Substitutions in a minibinder directed at thioredoxin

The target is thioredoxin from Microbacterium keratanolyticum.

Target sequence: MTAVISLESPVIDAALLSRRETVILYFGAPWCGPCRSMSPMLAGVADAHPEKILLVKINIDEHPDLVTSEGISSVPVVKIYRDGALTQTLLGAVMRDEMVRALEV

Starting binder sequence: DDVEDEIERIFEEILALIERLEGRDPELARKFLYRFRFMYGSFERARRNGEDLRDILDSFEGFRIDEIEAALQ

Modelled complex:
Amino acid sequence: MTAVISLESPVIDAALLSRRETVILYFGAPWCGPCRSMSPMLAGVADAHPEKILLVKINIDEHPDLVTSEGISSVPVVKIYRDGALTQTLLGAVMRDEMVRALEV
Amino acid sequence: DDVEDEIERIFEEILALIERLEGRDPELARKFLYRFRFMYGSFERARRNGEDLRDILDSFEGFRIDEIEAALQ
């Protein structure tokens, strides 16, 4: 079961946001220093729970219109959707333990 | 602080380079202005939240200031 994808579409639709119980939108960039540790940590957390969690990686260089409509003004940013509804937004680098706690509430 | 001052100096340099680039290659200037906005936003967040500013400083390597400088030759 696939737990990690990179966004290919110019939009995020309701079907994507409901594909798993928890869908994580991760906004990052290849030039972003804090994203270097964040990206593999998030992938590891999602891979540990592949039937529950889908991680959607969004490169802000590739999706400028989406980034604007999502209100993203810094990187990294994590948006957590549960059952298709946005429940939490995390700004900046987040440690694994903090992420695990956020995903289990 | 020394890291914060260094970061601010680099941002000032980048803005000056982007302004010069606008007259030569406006499309490239817009690409770097987009990166600039996000790096500055990330710096402001890091400063506000007490995050490690060395991570922001490290991001400048990926910014590719050398690409701007090459385009201005």
């Amino acid at each position: 079961m696939t737990a990690v994808i990179s966004l290919e579409s110019p939009v995020i639709d309701a079907a994507l946001l409901s594909r798993r119980e928890t869908v994580i939108l991760y906004f990052g960039a290849p030039w972003c220093g804090p994203c270097r540790s964040m990206s593999p940590m998030l992938a590891g957390v999602a891979d540990a729970h592949p039937e529950k969690i889908l991680l959607v990686k969004i490169n802000i260089d590739e999706h400028p219109d989406l980034v604007t409509s999502e209100g993203i003004s810094s990187v990294p940013v994590v948006k957590i959707y549960r059952d298709g509804a946005l429940t939490q937004t995390l700004l900046g680098a987040v440690m694994r333990d903090e992420m695990v706690r956020a995903l289990e509430v | 602080d020394d890291v914060e001052d260094e970061i601010e100096r680099i941002f000032e340099e980048i803005l000056a380079l982007i302004e010069r680039l606008e007259g030569r290659d406006p499309e490239l200037a817009r690409k770097f202005l987009y990166r600039f906005r996000f790096m500055y936003g990330s710096f402001e967040r890091a400063r506000r939240n007490g995050e490690d500013l060395r991570d922001i400083l490290d991001s400048f390597e990926g910014f590719r200031i050398d690409e701007i400088e090459a385009a201005l030759q």

All structures and changes in binding described here are computational predictions, and none has been measured in the laboratory.

1. The first variant is F38I+D55S+A70R. In the starting binder, F38 lies against target W31, I60, V67, I72, S73 and S74, D55 touches target P34, and A70 makes no lasting contact. Introducing these substitutions greatly raises the predicted affinity, and the variant becomes the best design so far. I38 gives up target V67 and I72 but reaches V75, S55 stays on target P34, and R70 remains off the interface. Binder S42, I56 and S59 gain contacts with target S74, P34 and the W31 backbone, respectively. A more compact hydrophobic residue at 38 may let the binder settle closer, although no single substitution can be credited.

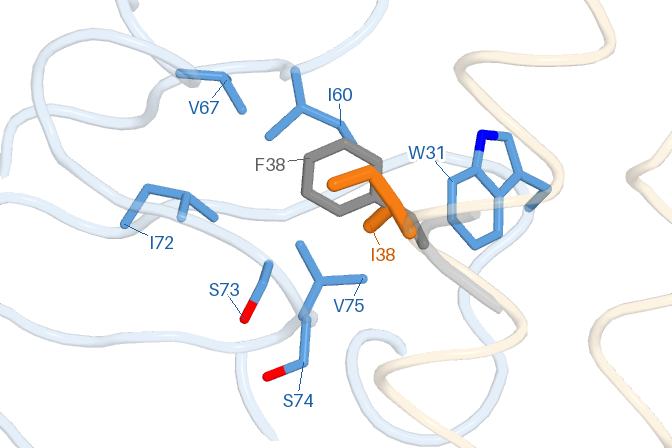
F38I beside target W31, I60, V67 and I72 to V75, with the old side chain in gray, the new one in orange and target residues in blue. The close-ups each come from a single predicted structure, whose polar contacts are dashed; a bond that most other predictions lack is treated as absent in the text.

2. In F36Y+R45Q+F63M, the main contact residue replaced is R45, which hydrogen-bonds to target S74 and the V75 backbone and rests on L91 and G92. Binder F63 grazes target W31, and F36 has no stable contact. Predicted binding improves, and all three substitutions are carried forward. Q45 keeps only target L91, while Y36 and M63 behave like their predecessors. Binder N49 and E51 now hydrogen-bond to the backbone of target L91 and A93, respectively, which may outweigh the loss of the arginine's bonds and of binder S59's packing against target W31 and C32.

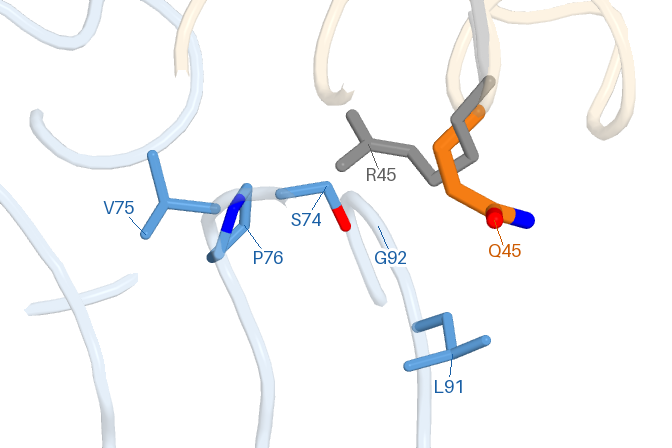
R45Q with target S74, V75, P76, L91 and G92.

3. R35D+S42Y+E51G alters three polar contacts. Binder R35 lies on target W31 and forms a salt bridge with D61, while binder S42 and E51 hydrogen-bond to the backbone of target V75 and A93. The predicted effect is that binding gets much weaker, and the variant is discarded. It cannot be placed on the target with confidence, so its contacts are unknown. Plausibly, aspartate repels target D61 and tyrosine is too large for the space that serine occupies.

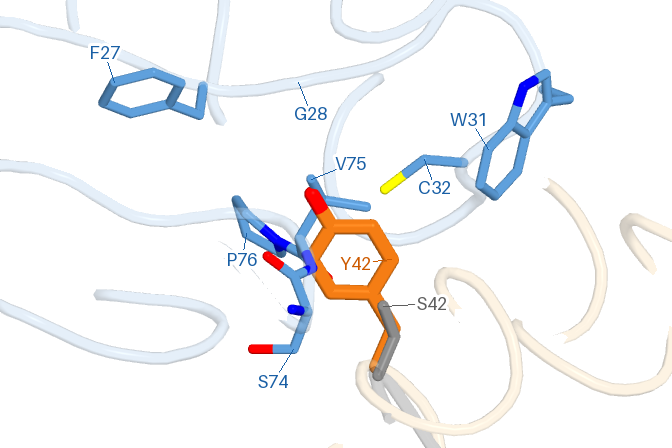
S42Y, with the variant laid onto the earlier design's pose, near target W31, C32, S74, V75 and P76.

4. I10R changes a residue in the binder's first helix that has no persistent contact with the target. The variant is predicted to bind better and becomes the best design so far. R10 does not engage the target either, so the contacts leave the gain unexplained.

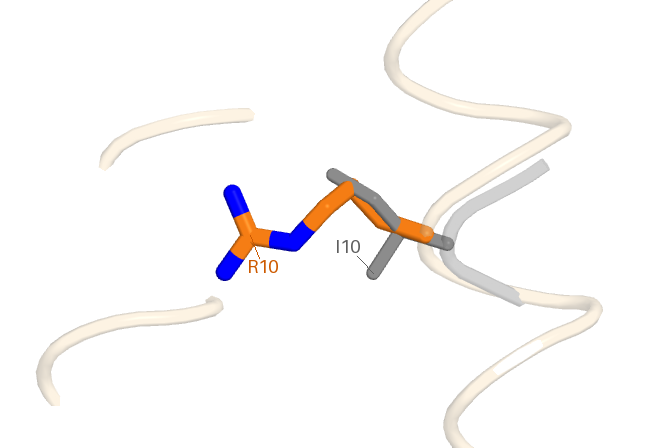
I10R, with no target residue near enough to be drawn.

5. Y34W+I38A+I56N replaces three packing residues. Binder Y34 hydrogen-bonds to the backbone of target I60 and lies against I60, P64 and V67. Binder I38 sits among target W31, I60 and S73 to V75, and binder I56 touches target P34. The prediction marks this as a far poorer binder, and it is not kept. No reliable pose emerges. Alanine and asparagine would both remove hydrophobic surface, and tryptophan lacks the tyrosine hydroxyl, so any of the three could contribute.

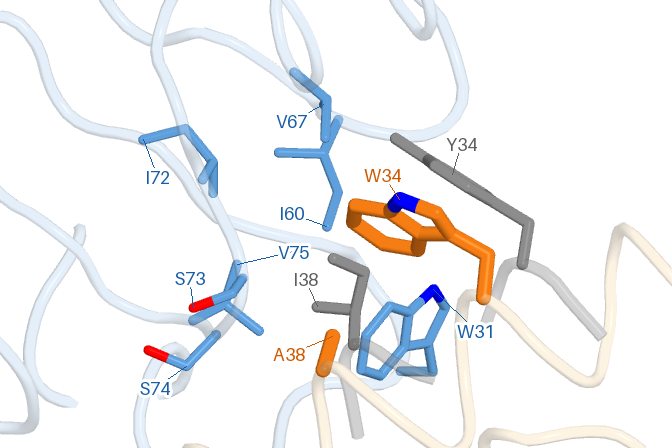
I38A and Y34W with target W31, I60, V67 and I72 to V75.

6. I38L+G62A+M63T exchanges the isoleucine between target W31 and V75 for its isomer and alters two third-helix residues that only brush target W31. This form is expected to grip the target less tightly and is set aside. L38 reaches target V67 and I72 but loses S74 and V75, A62 settles against target W31, and T63 remains marginal. The shape of isoleucine may suit this site better, although the other substitutions could also be responsible.

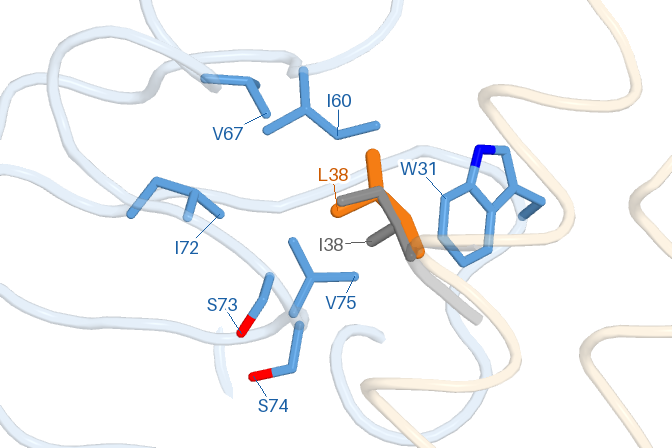
I38L among target W31, I60, V67 and I72 to V75.

7. Y34R removes the tyrosine that bonds to the backbone of target I60 and covers I60, P64 and V67. Introducing it lowers the predicted affinity, so Y34 stays. R34 touches only target P64, and binder S59 picks up a contact with target W31. A flexible, charged side chain seems a poor replacement for a ring that both covers this nonpolar patch and presents a hydroxyl to the backbone.

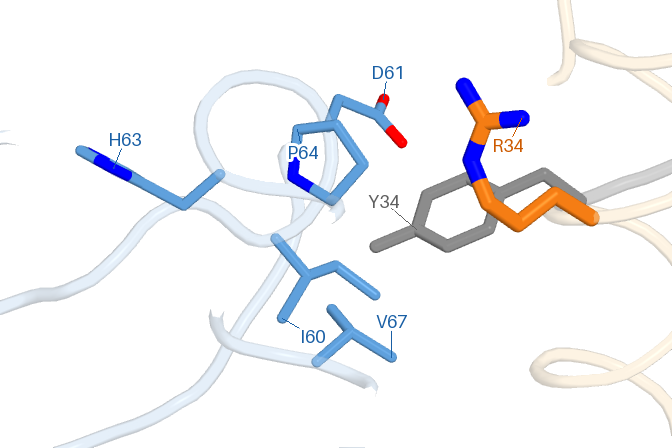
Y34R with target I60, D61, H63, P64 and V67.

8. In E51I+D58V+M63Y, the outgoing E51 bonds to the backbone of target A93, D58 forms a salt bridge with target R36, and M63 lightly touches target W31. Modelled binding deteriorates, and the best design so far is unchanged. I51 scarcely reaches target A93, V58 rests against target G33 and R36, and Y63 stays peripheral. Binder R35 also loses its packing against target W31. Trading a hydrogen bond and a charge pair for modest nonpolar contact is the likely cost.

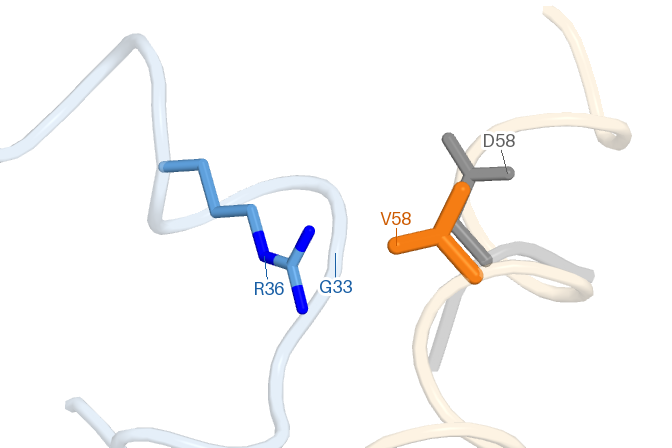
D58V beside target G33 and R36.

9. R35F+I56Y+S59W places aromatic side chains where R35 engages target W31 and D61, I56 touches target P34, and S59 bonds to the backbone of target G33. The expected effect is much weaker binding, and the variant is dropped. F35 touches target D61 without a salt bridge, Y56 only skims target V75, and W59 spreads over target W31 to P34 without the serine's hydrogen bond. Binder Y34 and S55 lose their packing against target I60 and P34, respectively, suggesting that the added bulk disturbs the fit more widely.

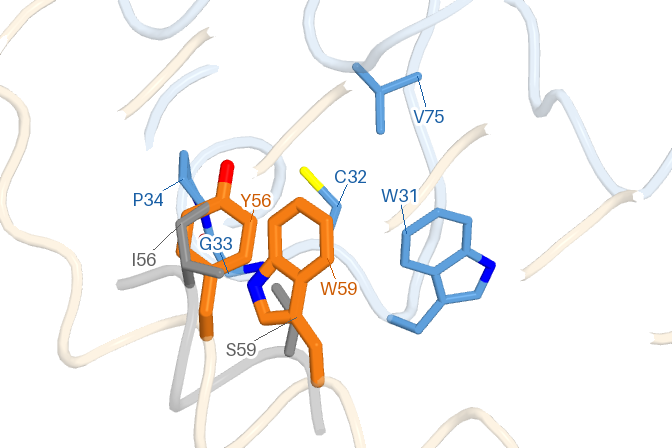
S59W and I56Y with target W31, C32, G33, P34 and V75.

10. D2P+E22R+M39T changes two first-helix residues with no regular target contact, together with M39, which lies against target W31. This variant is predicted to bind better and becomes the best design so far. P2 and R22 stay off the interface, and T39 only grazes target W31. The contacts do not account for the gain, which might arise from changes in the binder's fold or overall charge.

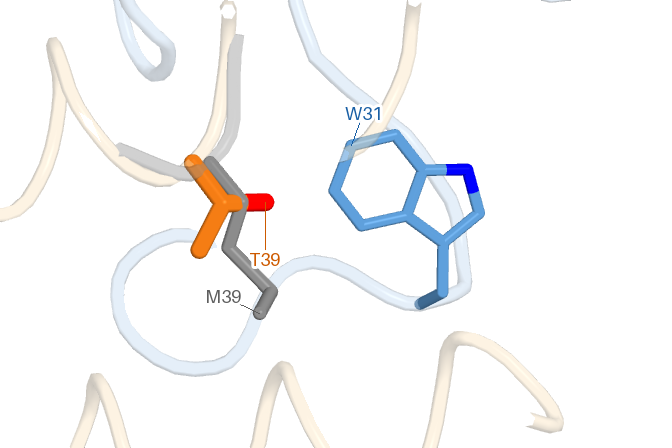
M39T beside target W31.

11. S59V replaces the serine that hydrogen-bonds to the backbone of target G33. The result is computed to be a much worse binder and is not retained. V59 touches target W31 but loses the hydrogen bond, and binder I56 comes away from target P34. The missing hydroxyl may matter, as may the room taken by a branched side chain so near the target backbone.

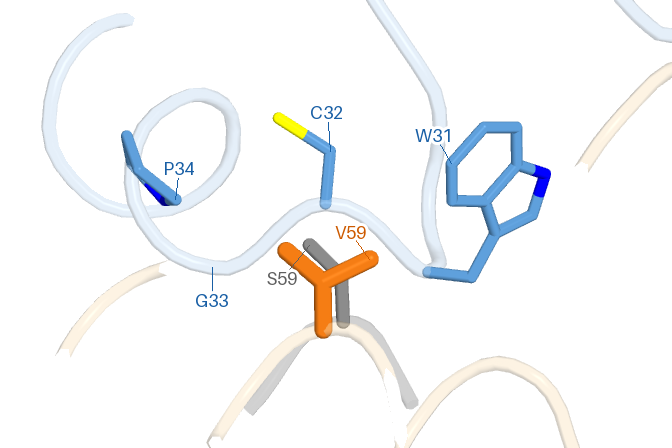
S59V with target W31, C32, G33 and P34.

12. Y34P+E51Q+I56V alters the tyrosine on target I60, P64 and V67, the glutamate on target A93 and the isoleucine on target P34. This form is predicted to hold the target far less tightly and is discarded. Neither the new proline nor V56 maintains a target contact, whereas Q51 preserves the bond to the backbone of target A93. The lost packing probably contributes, and proline may also distort the binder's second helix.

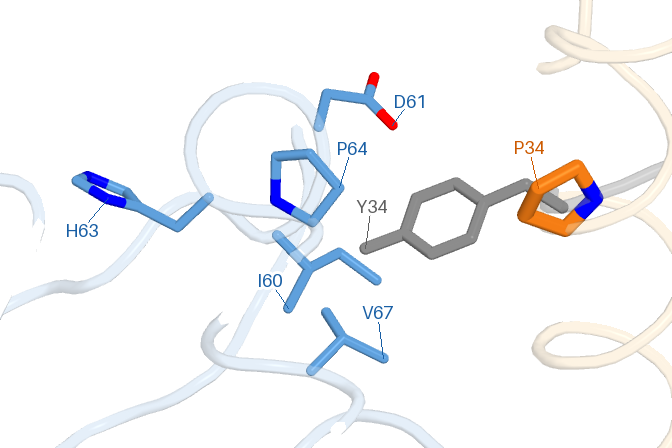
Y34P with target I60, D61, H63, P64 and V67.

13. Y34R+R35A+Q45E replaces the tyrosine bonded to target I60, the arginine paired with target D61 and the glutamine resting on target L91. Introducing the three sharply lowers the predicted affinity, and none is kept. R34 hardly reaches target P64, A35 retains target W31 but cannot form the salt bridge, and E45 still touches target L91. Weakening two neighbouring attachments, at target I60 and D61, may explain the size of the decline.

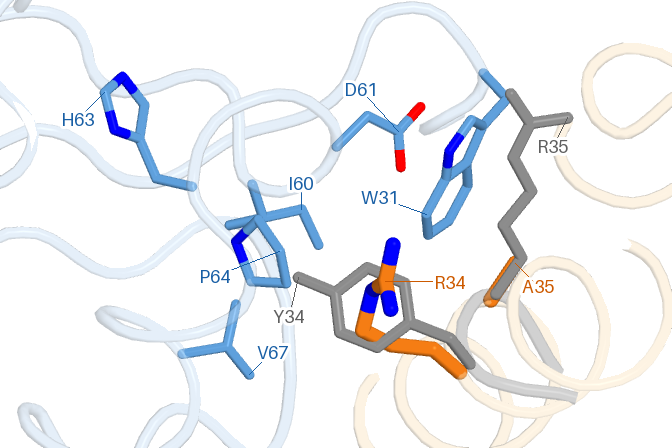
Y34R and R35A with target W31, I60, D61, H63, P64 and V67.

14. In R30E+Q45R+N49R, the outgoing R30 has no lasting target contact, Q45 lies against target L91, and N49 bonds to that residue's backbone. Predicted binding worsens, and the best design so far stands. R45 recovers the bond to target S74 and the contact with G92, R49 keeps the backbone bond, and E30 stays off the interface. Binder E51, however, loses target A93. That contact appeared when arginine left position 45 in variant 2, so the two may be difficult to accommodate together.

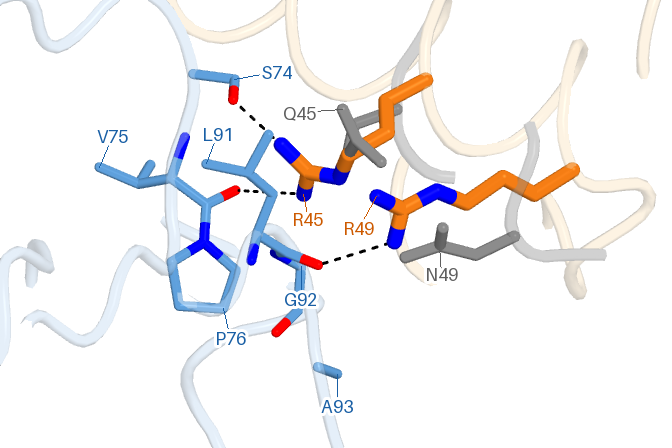
Q45R and N49R with target S74 to P76 and L91 to A93.

15. S59R puts a long, charged side chain in place of the serine bonded to target G33. The computed effect is that binding gets much weaker, so S59 is retained. R59 still hydrogen-bonds to target G33 and adds a bond to S37, while binder F60 reaches target W31 and C32 and binder S42 meets target S74. Against this, binder E51, S55 and M63 lose packing with target A93, P34 and W31, respectively. The larger residue appears to shift the binder into a less favorable pose, which suggests that size matters here as well as hydrogen bonding.

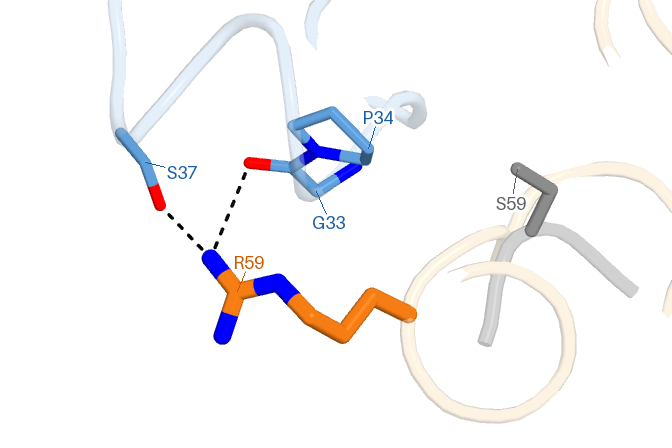
S59R, with the old binder laid onto the new pose, beside target G33, P34 and S37.

16. Y34R is tried again, now in the design carrying D2P+E22R+M39T, where Y34 still contacts target I60, P64 and V67. The variant is predicted to bind worse and is not adopted. As before, R34 keeps only target P64, and a new contact between binder I38 and target I72 apparently fails to compensate. The loss is smaller than in variant 13, implying that R35A, Q45E or both add to the damage there.

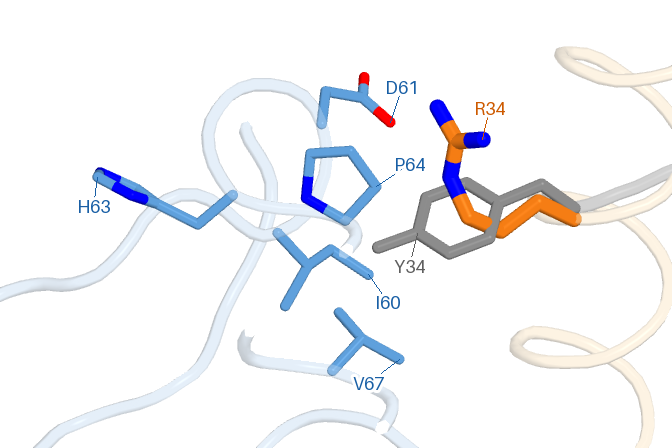
Y34R beside target I60, D61, H63, P64 and V67.

The best design overall is variant 10, which accumulates F38I+D55S+A70R, F36Y+R45Q+F63M, I10R and D2P+E22R+M39T. It is predicted to bind far better than the starting design, and its interface is modelled with confidence.

Final binder sequence: DPVEDEIERRFEEILALIERLRGRDPELARKFLYRYRITYGSFEQARRNGEDLRSILDSFEGMRIDEIERALQ

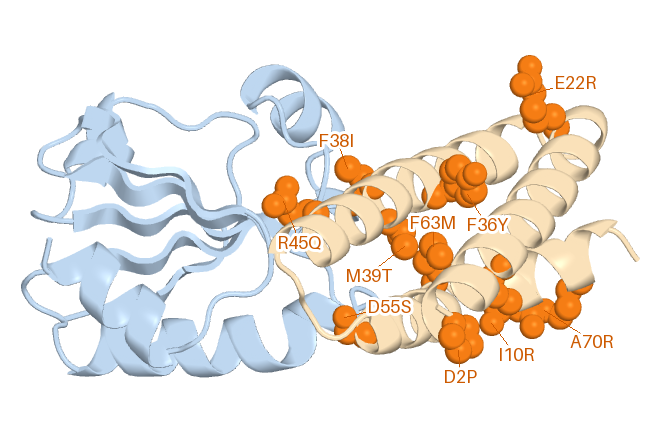
The whole final complex, with the target in pale blue, the binder in pale orange and side chains that differ from the start as orange spheres.

The predictions favor a binder whose second helix covers the nonpolar surface around target W31 and I60. Binder position 34 is best served by tyrosine, which combines ring packing with a backbone hydrogen bond. Position 38 appears to suit isoleucine, which spans target W31, I60 and S73 to V75, and position 35 an arginine that pairs with target D61. On the third helix, the predictions favor a small hydrogen-bonding serine at 59 against target G33, supported by S55 and a hydrophobic I56 on target P34 and by an acidic D58 opposite target R36. The polar binder residues S42, N49 and E51 bond to the backbone of target V75, L91 and A93, an arrangement seen with glutamine rather than arginine at binder position 45.

The evidence is firmest at binder positions 34 and 59, where single substitutions isolate the effect, while the other interface preferences are inferred from combined changes. The predictions argue against enlarging S59 or replacing Y34 with arginine and, more tentatively, against proline at 34, bulky aromatics at 42 or 56, smaller side chains at 38 or 56, and removal of either salt bridge.